A proline set between a threonine and an aspartate, in a long loop flanked by helices, marks this site on a fibronectin type III domain-containing protein from Bacteroidales. The binder is an antibody Fv. All structures here are models, and every effect on binding is a computed estimate that no experiment has checked.

Target sequence: MKKDRIVLDFIKKPVAQKIEFGKGVIAKMKDNPTFATPDVILDNLETKNELLETRSIAALSGGKEATALMHQTQDEWDEMMRKMAKYVDRIADGNETIILNAGFNLAKQPSPAVRPDFSVELGEKSGSVTIRRQAVEGAKSYIWQHCMGEIPSAHDADWATAQVTSKASVDLTGLSPLTKYWFRSSAVTTAGTNSQTSPVMQVVI

Starting antibody: VH: QVQLQQSGAELARPGASVKLSCKASGYDFAKYSMQWLKQRPGQGLEWIGAIVIGNDFTKFTQKFKDKATLTADKSSTTAYMQLSSLASEDSAVYYCARNDTQHNTGFYWGQGTTLTVSS VL: QAVVTQESALTTSPGETVTLTCRSSTGALTDGHHINWVQEKPDHLFTGLIGGTSVRDPGVPARFSGSLIGDKAALIITGAQTEDEAIYFCALRHEELTVFGGGTKLTVL

Computed backbone of the complex, before any changes:
Amino acid sequence: MKKDRIVLDFIKKPVAQKIEFGKGVIAKMKDNPTFATPDVILDNLETKNELLETRSIAALSGGKEATALMHQTQDEWDEMMRKMAKYVDRIADGNETIILNAGFNLAKQPSPAVRPDFSVELGEKSGSVTIRRQAVEGAKSYIWQHCMGEIPSAHDADWATAQVTSKASVDLTGLSPLTKYWFRSSAVTTAGTNSQTSPVMQVVI
Amino acid sequence: QVQLQQSGAELARPGASVKLSCKASGYDFAKYSMQWLKQRPGQGLEWIGAIVIGNDFTKFTQKFKDKATLTADKSSTTAYMQLSSLASEDSAVYYCARNDTQHNTGFYWGQGTTLTVSS
Amino acid sequence: QAVVTQESALTTSPGETVTLTCRSSTGALTDGHHINWVQEKPDHLFTGLIGGTSVRDPGVPARFSGSLIGDKAALIITGAQTEDEAIYFCALRHEELTVFGGGTKLTVL
């Protein structure tokens, strides 16, 4: 058996994805008797995760000092998360279910060249994103929609159609910076519009 | 109010075993670990080990791996430490303590149990 | 194995501010480390003071605070009182173990 069963893939994630990953780990470990004695205080990790979010937003429009503070906070977050991962590995002692219950990823999960079902990444310019989805057999085009807010709207009328493409990807521009968006996509086939994805959140910068 | 009530003083012969108890109250016993510590005059404070009550996982300082056994009874909210193969250097005051490494709700200590190993 | 080092003894006077320090052989202490400060008073009375490096335990007087100073953890007693005469232990959590320092005897004269 491998000594370390947790893959440290979170180290290389963009800051926005680190923040969401950290929220998941904190939620699964909080008040969980299996993880009663972490080496990193869970409340301190939660505070660091919130600080990373605050400083990442400040760095979007800040100067060199704001960017340096965000990078320092990211380094501290990485170290806390690494320590937490090592703790979970020691507790699990090869039990993959315990690792997954903490919200970490398994090293034995090879990364096949399978893209996520639906992903949203920040583009190169302010106000831009790149969205990718799994292609749908027989699709003539793809519809890309967004809405703003703390939660994805339950009402289709609130979703704006941003673009229609022939490829299973799109580069959207002109979005409002520092704004929480929800994105979804549908495919258009000869049978009509179908295969709508679950909404994915991205804070546009 | 968190309270840890330890068992009374013990007198034992070399080579014997002893089982010390720590009765916990005022918190959800199964959600925490119980730590055990040893104090000899002039020797400072030594951490023996801990048991995670919810799943019985234990961790020990290397020195105590073959000396101490930790158990717990959730129904009586009582933690136990058994010390085996007693020798004169095991004469000490032993503490149970409950820390909170998730939320920092306090580090609570029992009153201590004095063990005397004498031939 | 990690070693935690504290001053062996410090002397202060009532009303003075005194700082006790705690160093780890594992390197600089950060807010990613869990440090406890514990007070031992005569007849084996142990009381938790600080957890998570800087969080006062319930019921602990406000004159006690914890922080990081340089590479060390610190217990700061602002306005020491005669009843603060005690032994103060620093404890570091490291790889599921808790490592205690040798303790600092604080004398208040």

Numbering runs sequentially along each chain. H: and L: mark the antibody's heavy and light chains, and unprefixed residues belong to the target. Each mutant is built on the baseline, the best design so far.

What does H:T101Q do in CDR-H3? It is predicted to improve binding, and it becomes the baseline. Threonine lay against Thr37 and Pro38 and hydrogen-bonded to the backbones of Ala36 and Leu42. Glutamine keeps the packing but neither bond, so the contacts alone do not explain the gain.

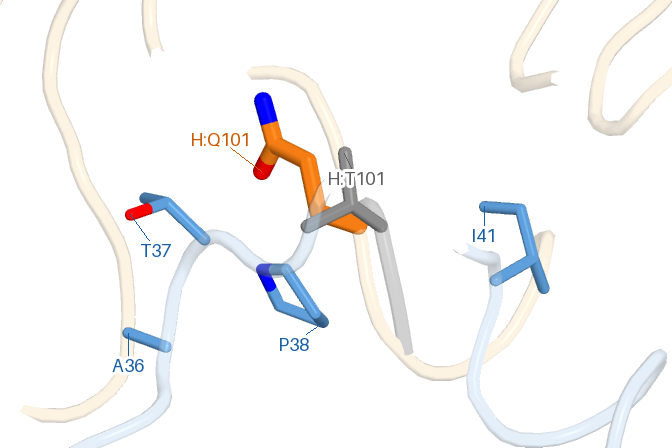
H:T101Q near Ala36, Thr37, Pro38 and Ile41, with the old side chain gray, the new one orange and target residues blue. Here and below, any dashes link polar atoms that lie close in one sampled model; the text follows the consensus of the predictions, so the two can differ.

How does L:R93K fare in CDR-L3? Predicted binding is essentially unchanged, and arginine stays. It formed a salt bridge with Asp39 and hydrogen bonds to Thr37 and Pro38, whereas lysine only grazes them. A new bond from H:Gln101 to the Pro38 backbone may compensate.

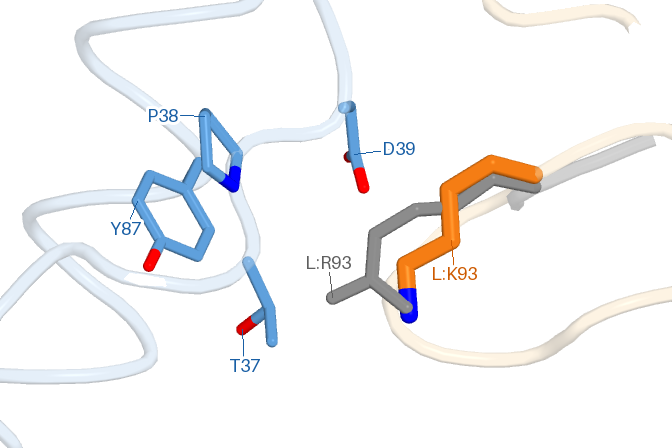
L:R93K beside Thr37, Pro38, Asp39 and Tyr87.

What follows from H:V52I+H:G54V in CDR-H2? The pair is predicted to boost binding and is carried forward. H:Ile52 rests on Thr37, which valine scarcely reached, and H:Val54 covers Pro33, where glycine made no lasting contact. Added nonpolar packing plausibly outweighs some lost L:Arg93 contacts, though neither substitution can be credited alone.

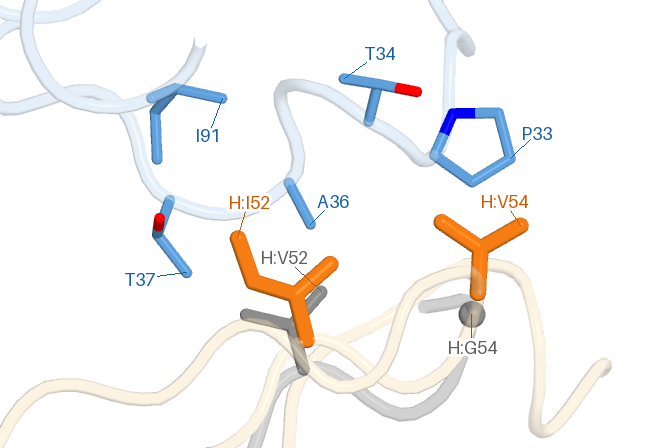
H:V52I+H:G54V with Pro33, Thr34, Ala36, Thr37 and Ile91.

What about H:I52E+H:Q102L, in CDR-H2 and CDR-H3? This mutant is predicted to bind far worse and is dropped. H:Glu52 trades packing on Thr37 for a hydrogen bond to it and a salt bridge with Arg90. H:Leu102 still packs against the loop but cannot replace the glutamine amide's bonds to the Met29, Asp31 and Phe35 backbones. Losing that network is a likely cost, although the glutamate may contribute.

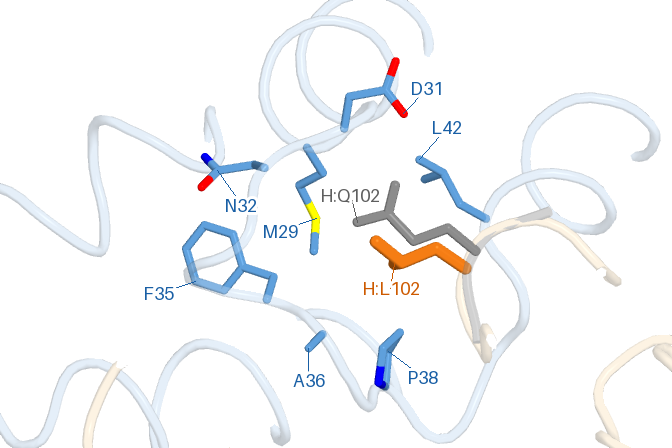
H:Q102L among Met29, Asp31, Asn32, Phe35, Ala36, Pro38 and Leu42.

Does L:H34N in CDR-L1 matter? It is predicted to be harmless but no help, so the baseline stands. Histidine and the smaller asparagine both lean on Ile41, suggesting that this contact needs no ring.

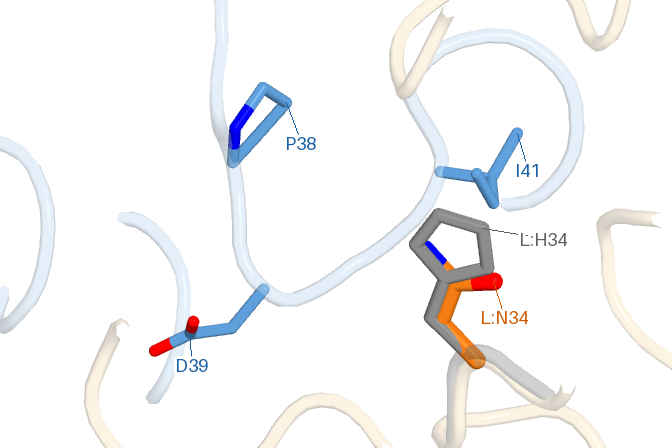
L:H34N near Pro38, Asp39 and Ile41.

What happens with L:G52R in CDR-L2? The modelled interface deteriorates sharply, and glycine is retained. Glycine only brushed Ile41 and Asn44, while arginine packs on Ile41 and pairs with Asp43. Elsewhere, however, H:Lys31 loses its salt bridge with Asp31 and H:Gln101 leaves Pro38. The bulk may push the antibody out of position.

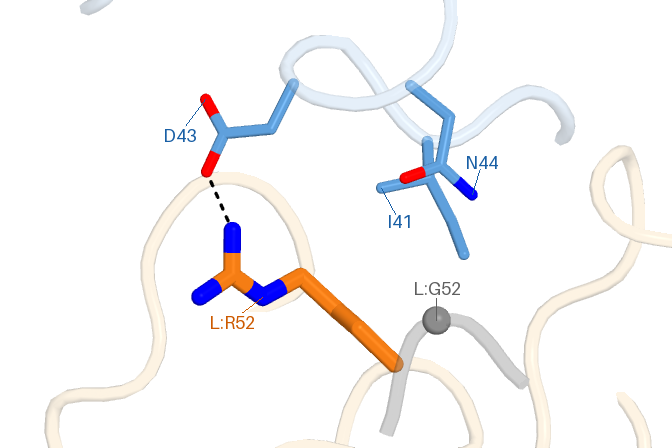
L:G52R facing Ile41, Asp43 and Asn44.

And L:G52Y, at the same position? It is predicted to impair binding severely and is discarded. Tyrosine finds no stable target contact, and the same heavy-chain contacts vanish. Since a charged and an aromatic side chain share this result, size is the likelier problem.

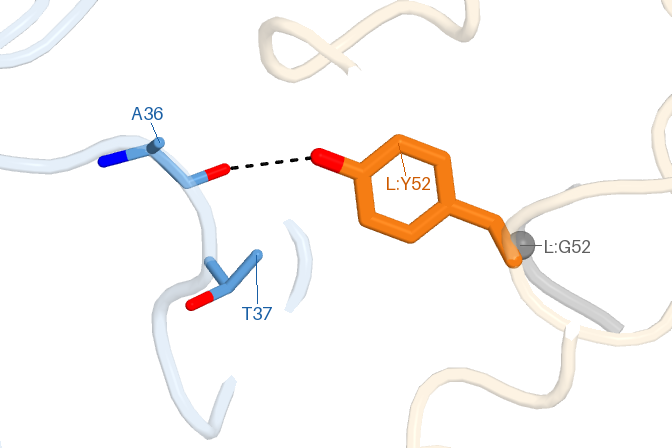
L:G52Y with Ala36 and Thr37, the old binder superimposed on the new pose.

What does L:E96Y bring to CDR-L3? Binding is predicted to diminish greatly, so the baseline holds. Glutamate packed against Tyr87 and Arg90 and formed a salt bridge with the latter. Tyrosine keeps the Arg90 packing and a backbone bond to Asp39, but loses the bridge and the Tyr87 contact. Contacts also lapse at Asp31, Pro38 and Lys83, perhaps because accommodating the ring shifts the antibody.

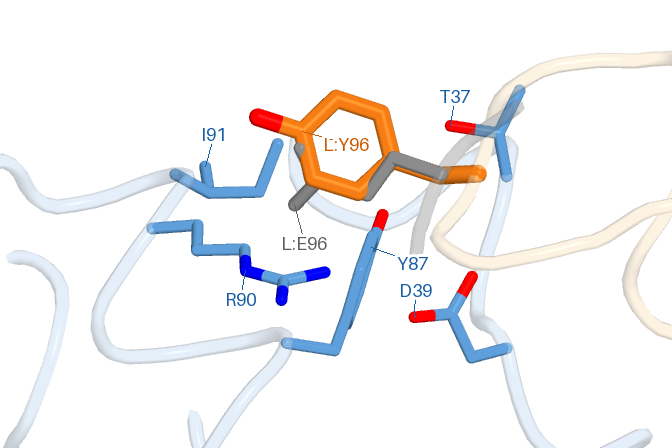
L:E96Y with Thr37, Asp39, Tyr87, Arg90 and Ile91.

How does H:Y32F+H:I52Y+H:F57M+L:E96S perform? It is predicted to bind much worse and is set aside. In CDR-H1, H:Phe32 is as marginal to Ala36 as tyrosine was. In CDR-H2, H:Tyr52 hydrogen-bonds to Thr37 instead of packing on it and reaches Ile91, which H:Met57 touches as phenylalanine did. L:Ser96 reduces the Arg90 salt bridge to a hydrogen bond. No single cause is isolated, though H:Gln101 again slips off Pro38.

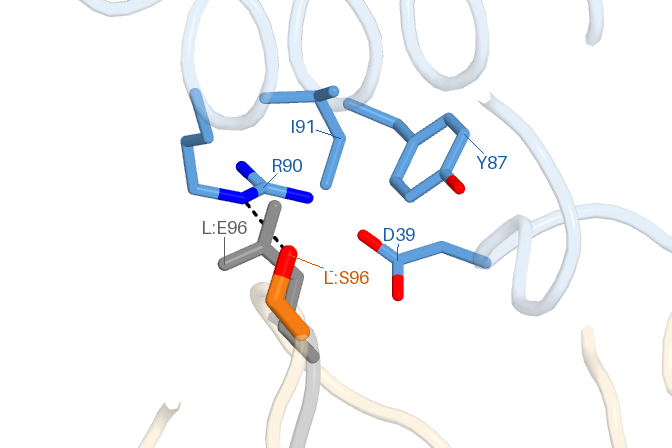
L:E96S near Asp39, Tyr87, Arg90 and Ile91.

What is the effect of H:Q101L+L:H34F, in CDR-H3 and CDR-L1? The pair is predicted to be harmful and is not kept. Leucine still lies on Thr37 and Pro38, and phenylalanine on Ile41, so the contacts offer no clear explanation. Both replacements remove polar groups, which might be better suited to this loop's exposed backbone.

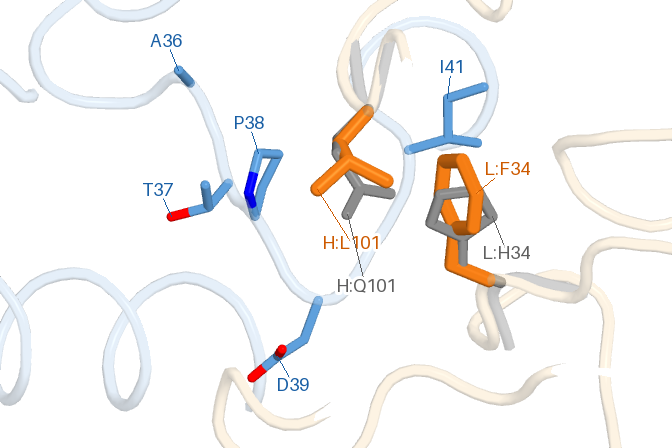
H:Q101L+L:H34F along Ala36, Thr37, Pro38, Asp39 and Ile41.

Where does H:N104D+L:R93K, in the two CDR3 loops, lead? Predicted binding stays about level, and so the baseline remains. Aspartate packs on Ile41 as asparagine did. Lysine touches Asp39 without arginine's salt bridge or its bond to the Thr37 backbone, and H:Gln101 again picks up a possibly compensating bond to Pro38.

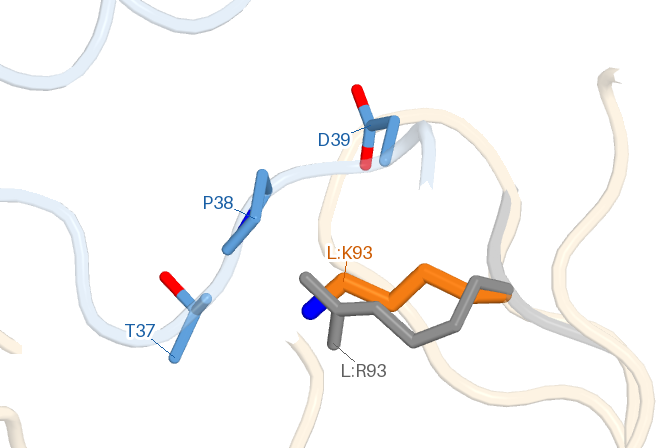
L:R93K next to Thr37, Pro38 and Asp39.

What comes of L:H33E in CDR-L1? It is predicted to make little difference and is not adopted. Histidine hardly met Asn44 or Lys83 in this baseline, and glutamate forms a salt bridge with Lys83. But L:Asp31 and L:Gly32 lose backbone bonds to Asn44 and Lys83 respectively, and L:Asp31 sits near the like-charged Glu76, which may cancel the benefit.

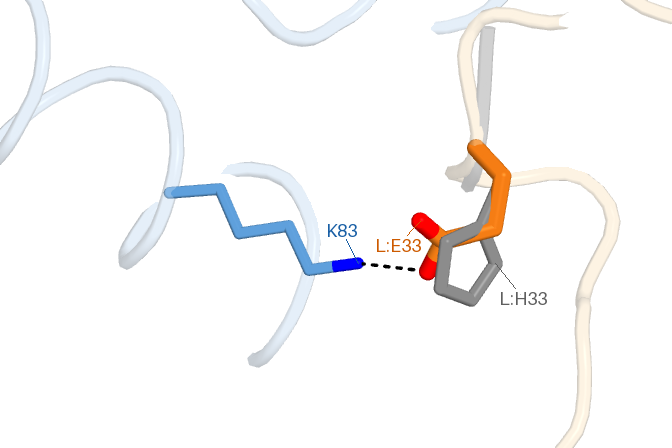
L:H33E opposite Lys83.

What results from H:A30I+H:S33A+L:H34N+L:E96G? The modelled interface improves, and all four substitutions enter the baseline. Both CDR-H1 positions remain peripheral, H:Ile30 by Pro33 and H:Ala33 by Ala36 and Thr37. L:Asn34 keeps the Ile41 contact and adds a bond to the Pro38 backbone, although this substitution was neutral alone. L:Gly96 gives up Tyr87 and Arg90, retaining only the backbone bond to Asp39. Credit cannot be divided, but the Arg90 salt bridge appears dispensable here, so its loss may not explain the tyrosine and serine mutants.

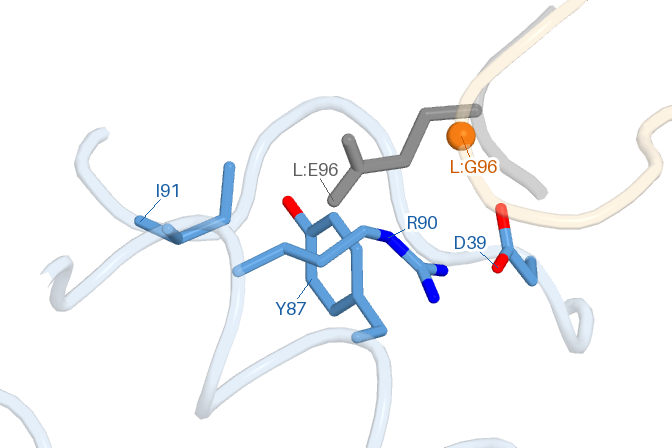
L:E96G with Asp39, Tyr87, Arg90 and Ile91.

How does H:F57I play out in CDR-H2? It is predicted to bind about equally well, and phenylalanine stays. The ring packed on Ile91, whereas isoleucine just skims Ile91 and Ile98. H:Ile52 takes over the Ile91 contact and H:Asn55 engages Thr34, perhaps offsetting both this change and a lost salt bridge between H:Lys31 and Asp31.

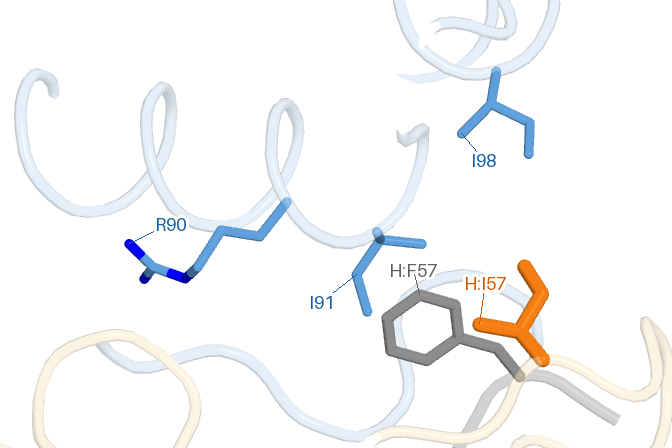
H:F57I near Arg90, Ile91 and Ile98.

The best design overall is H:A30I+H:S33A+H:V52I+H:G54V+H:T101Q+L:H34N+L:E96G, which is predicted to bind far better than the starting antibody, with a confidently modelled interface.

Final antibody: VH: QVQLQQSGAELARPGASVKLSCKASGYDFIKYAMQWLKQRPGQGLEWIGAIIIVNDFTKFTQKFKDKATLTADKSSTTAYMQLSSLASEDSAVYYCARNDQQHNTGFYWGQGTTLTVSS VL: QAVVTQESALTTSPGETVTLTCRSSTGALTDGHNINWVQEKPDHLFTGLIGGTSVRDPGVPARFSGSLIGDKAALIITGAQTEDEAIYFCALRHEGLTVFGGGTKLTVL

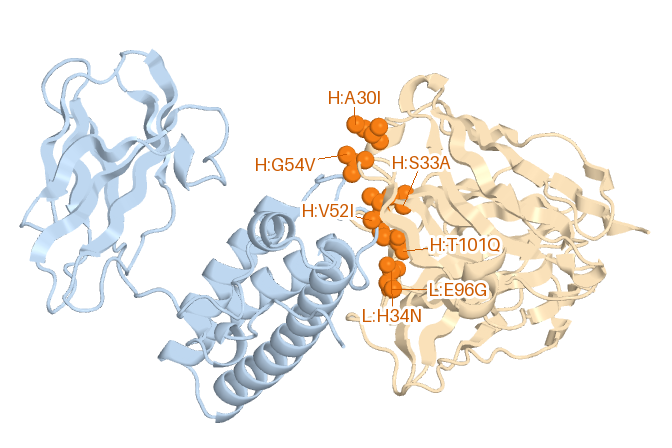
The whole final complex, with the target pale blue, the binder pale orange and side chains that differ from the start as orange spheres.

The predictions favor a binder that follows the loop from Lys30 to Ile41, bonding to its backbone and covering its prolines. CDR-H3 forms the core: glutamine at H:101 on Thr37 and Pro38, glutamine at H:102 bonded to the Met29, Asp31 and Phe35 backbones, and the unvaried H:His103 bonded to Asp31 and Asp43. Branched nonpolar side chains at H:52 and H:54 are favored as a pair, with a hydrophobic group reaching Ile91. In the light chain, the models accept asparagine or histidine at L:34 and arginine or lysine at L:93, and the best has glycine at L:96, bonding to Asp39 through its backbone.

The predictions argue against bulk at L:52 and tyrosine at L:96. Less certainly, since these came in combinations, they disfavor leucine at H:101 or H:102, phenylalanine at L:34, and glutamate or tyrosine at H:52. Salt bridges are a poor guide by themselves, as none of the mutants that added one at Asp43, Lys83 or Arg90 is predicted to bind better.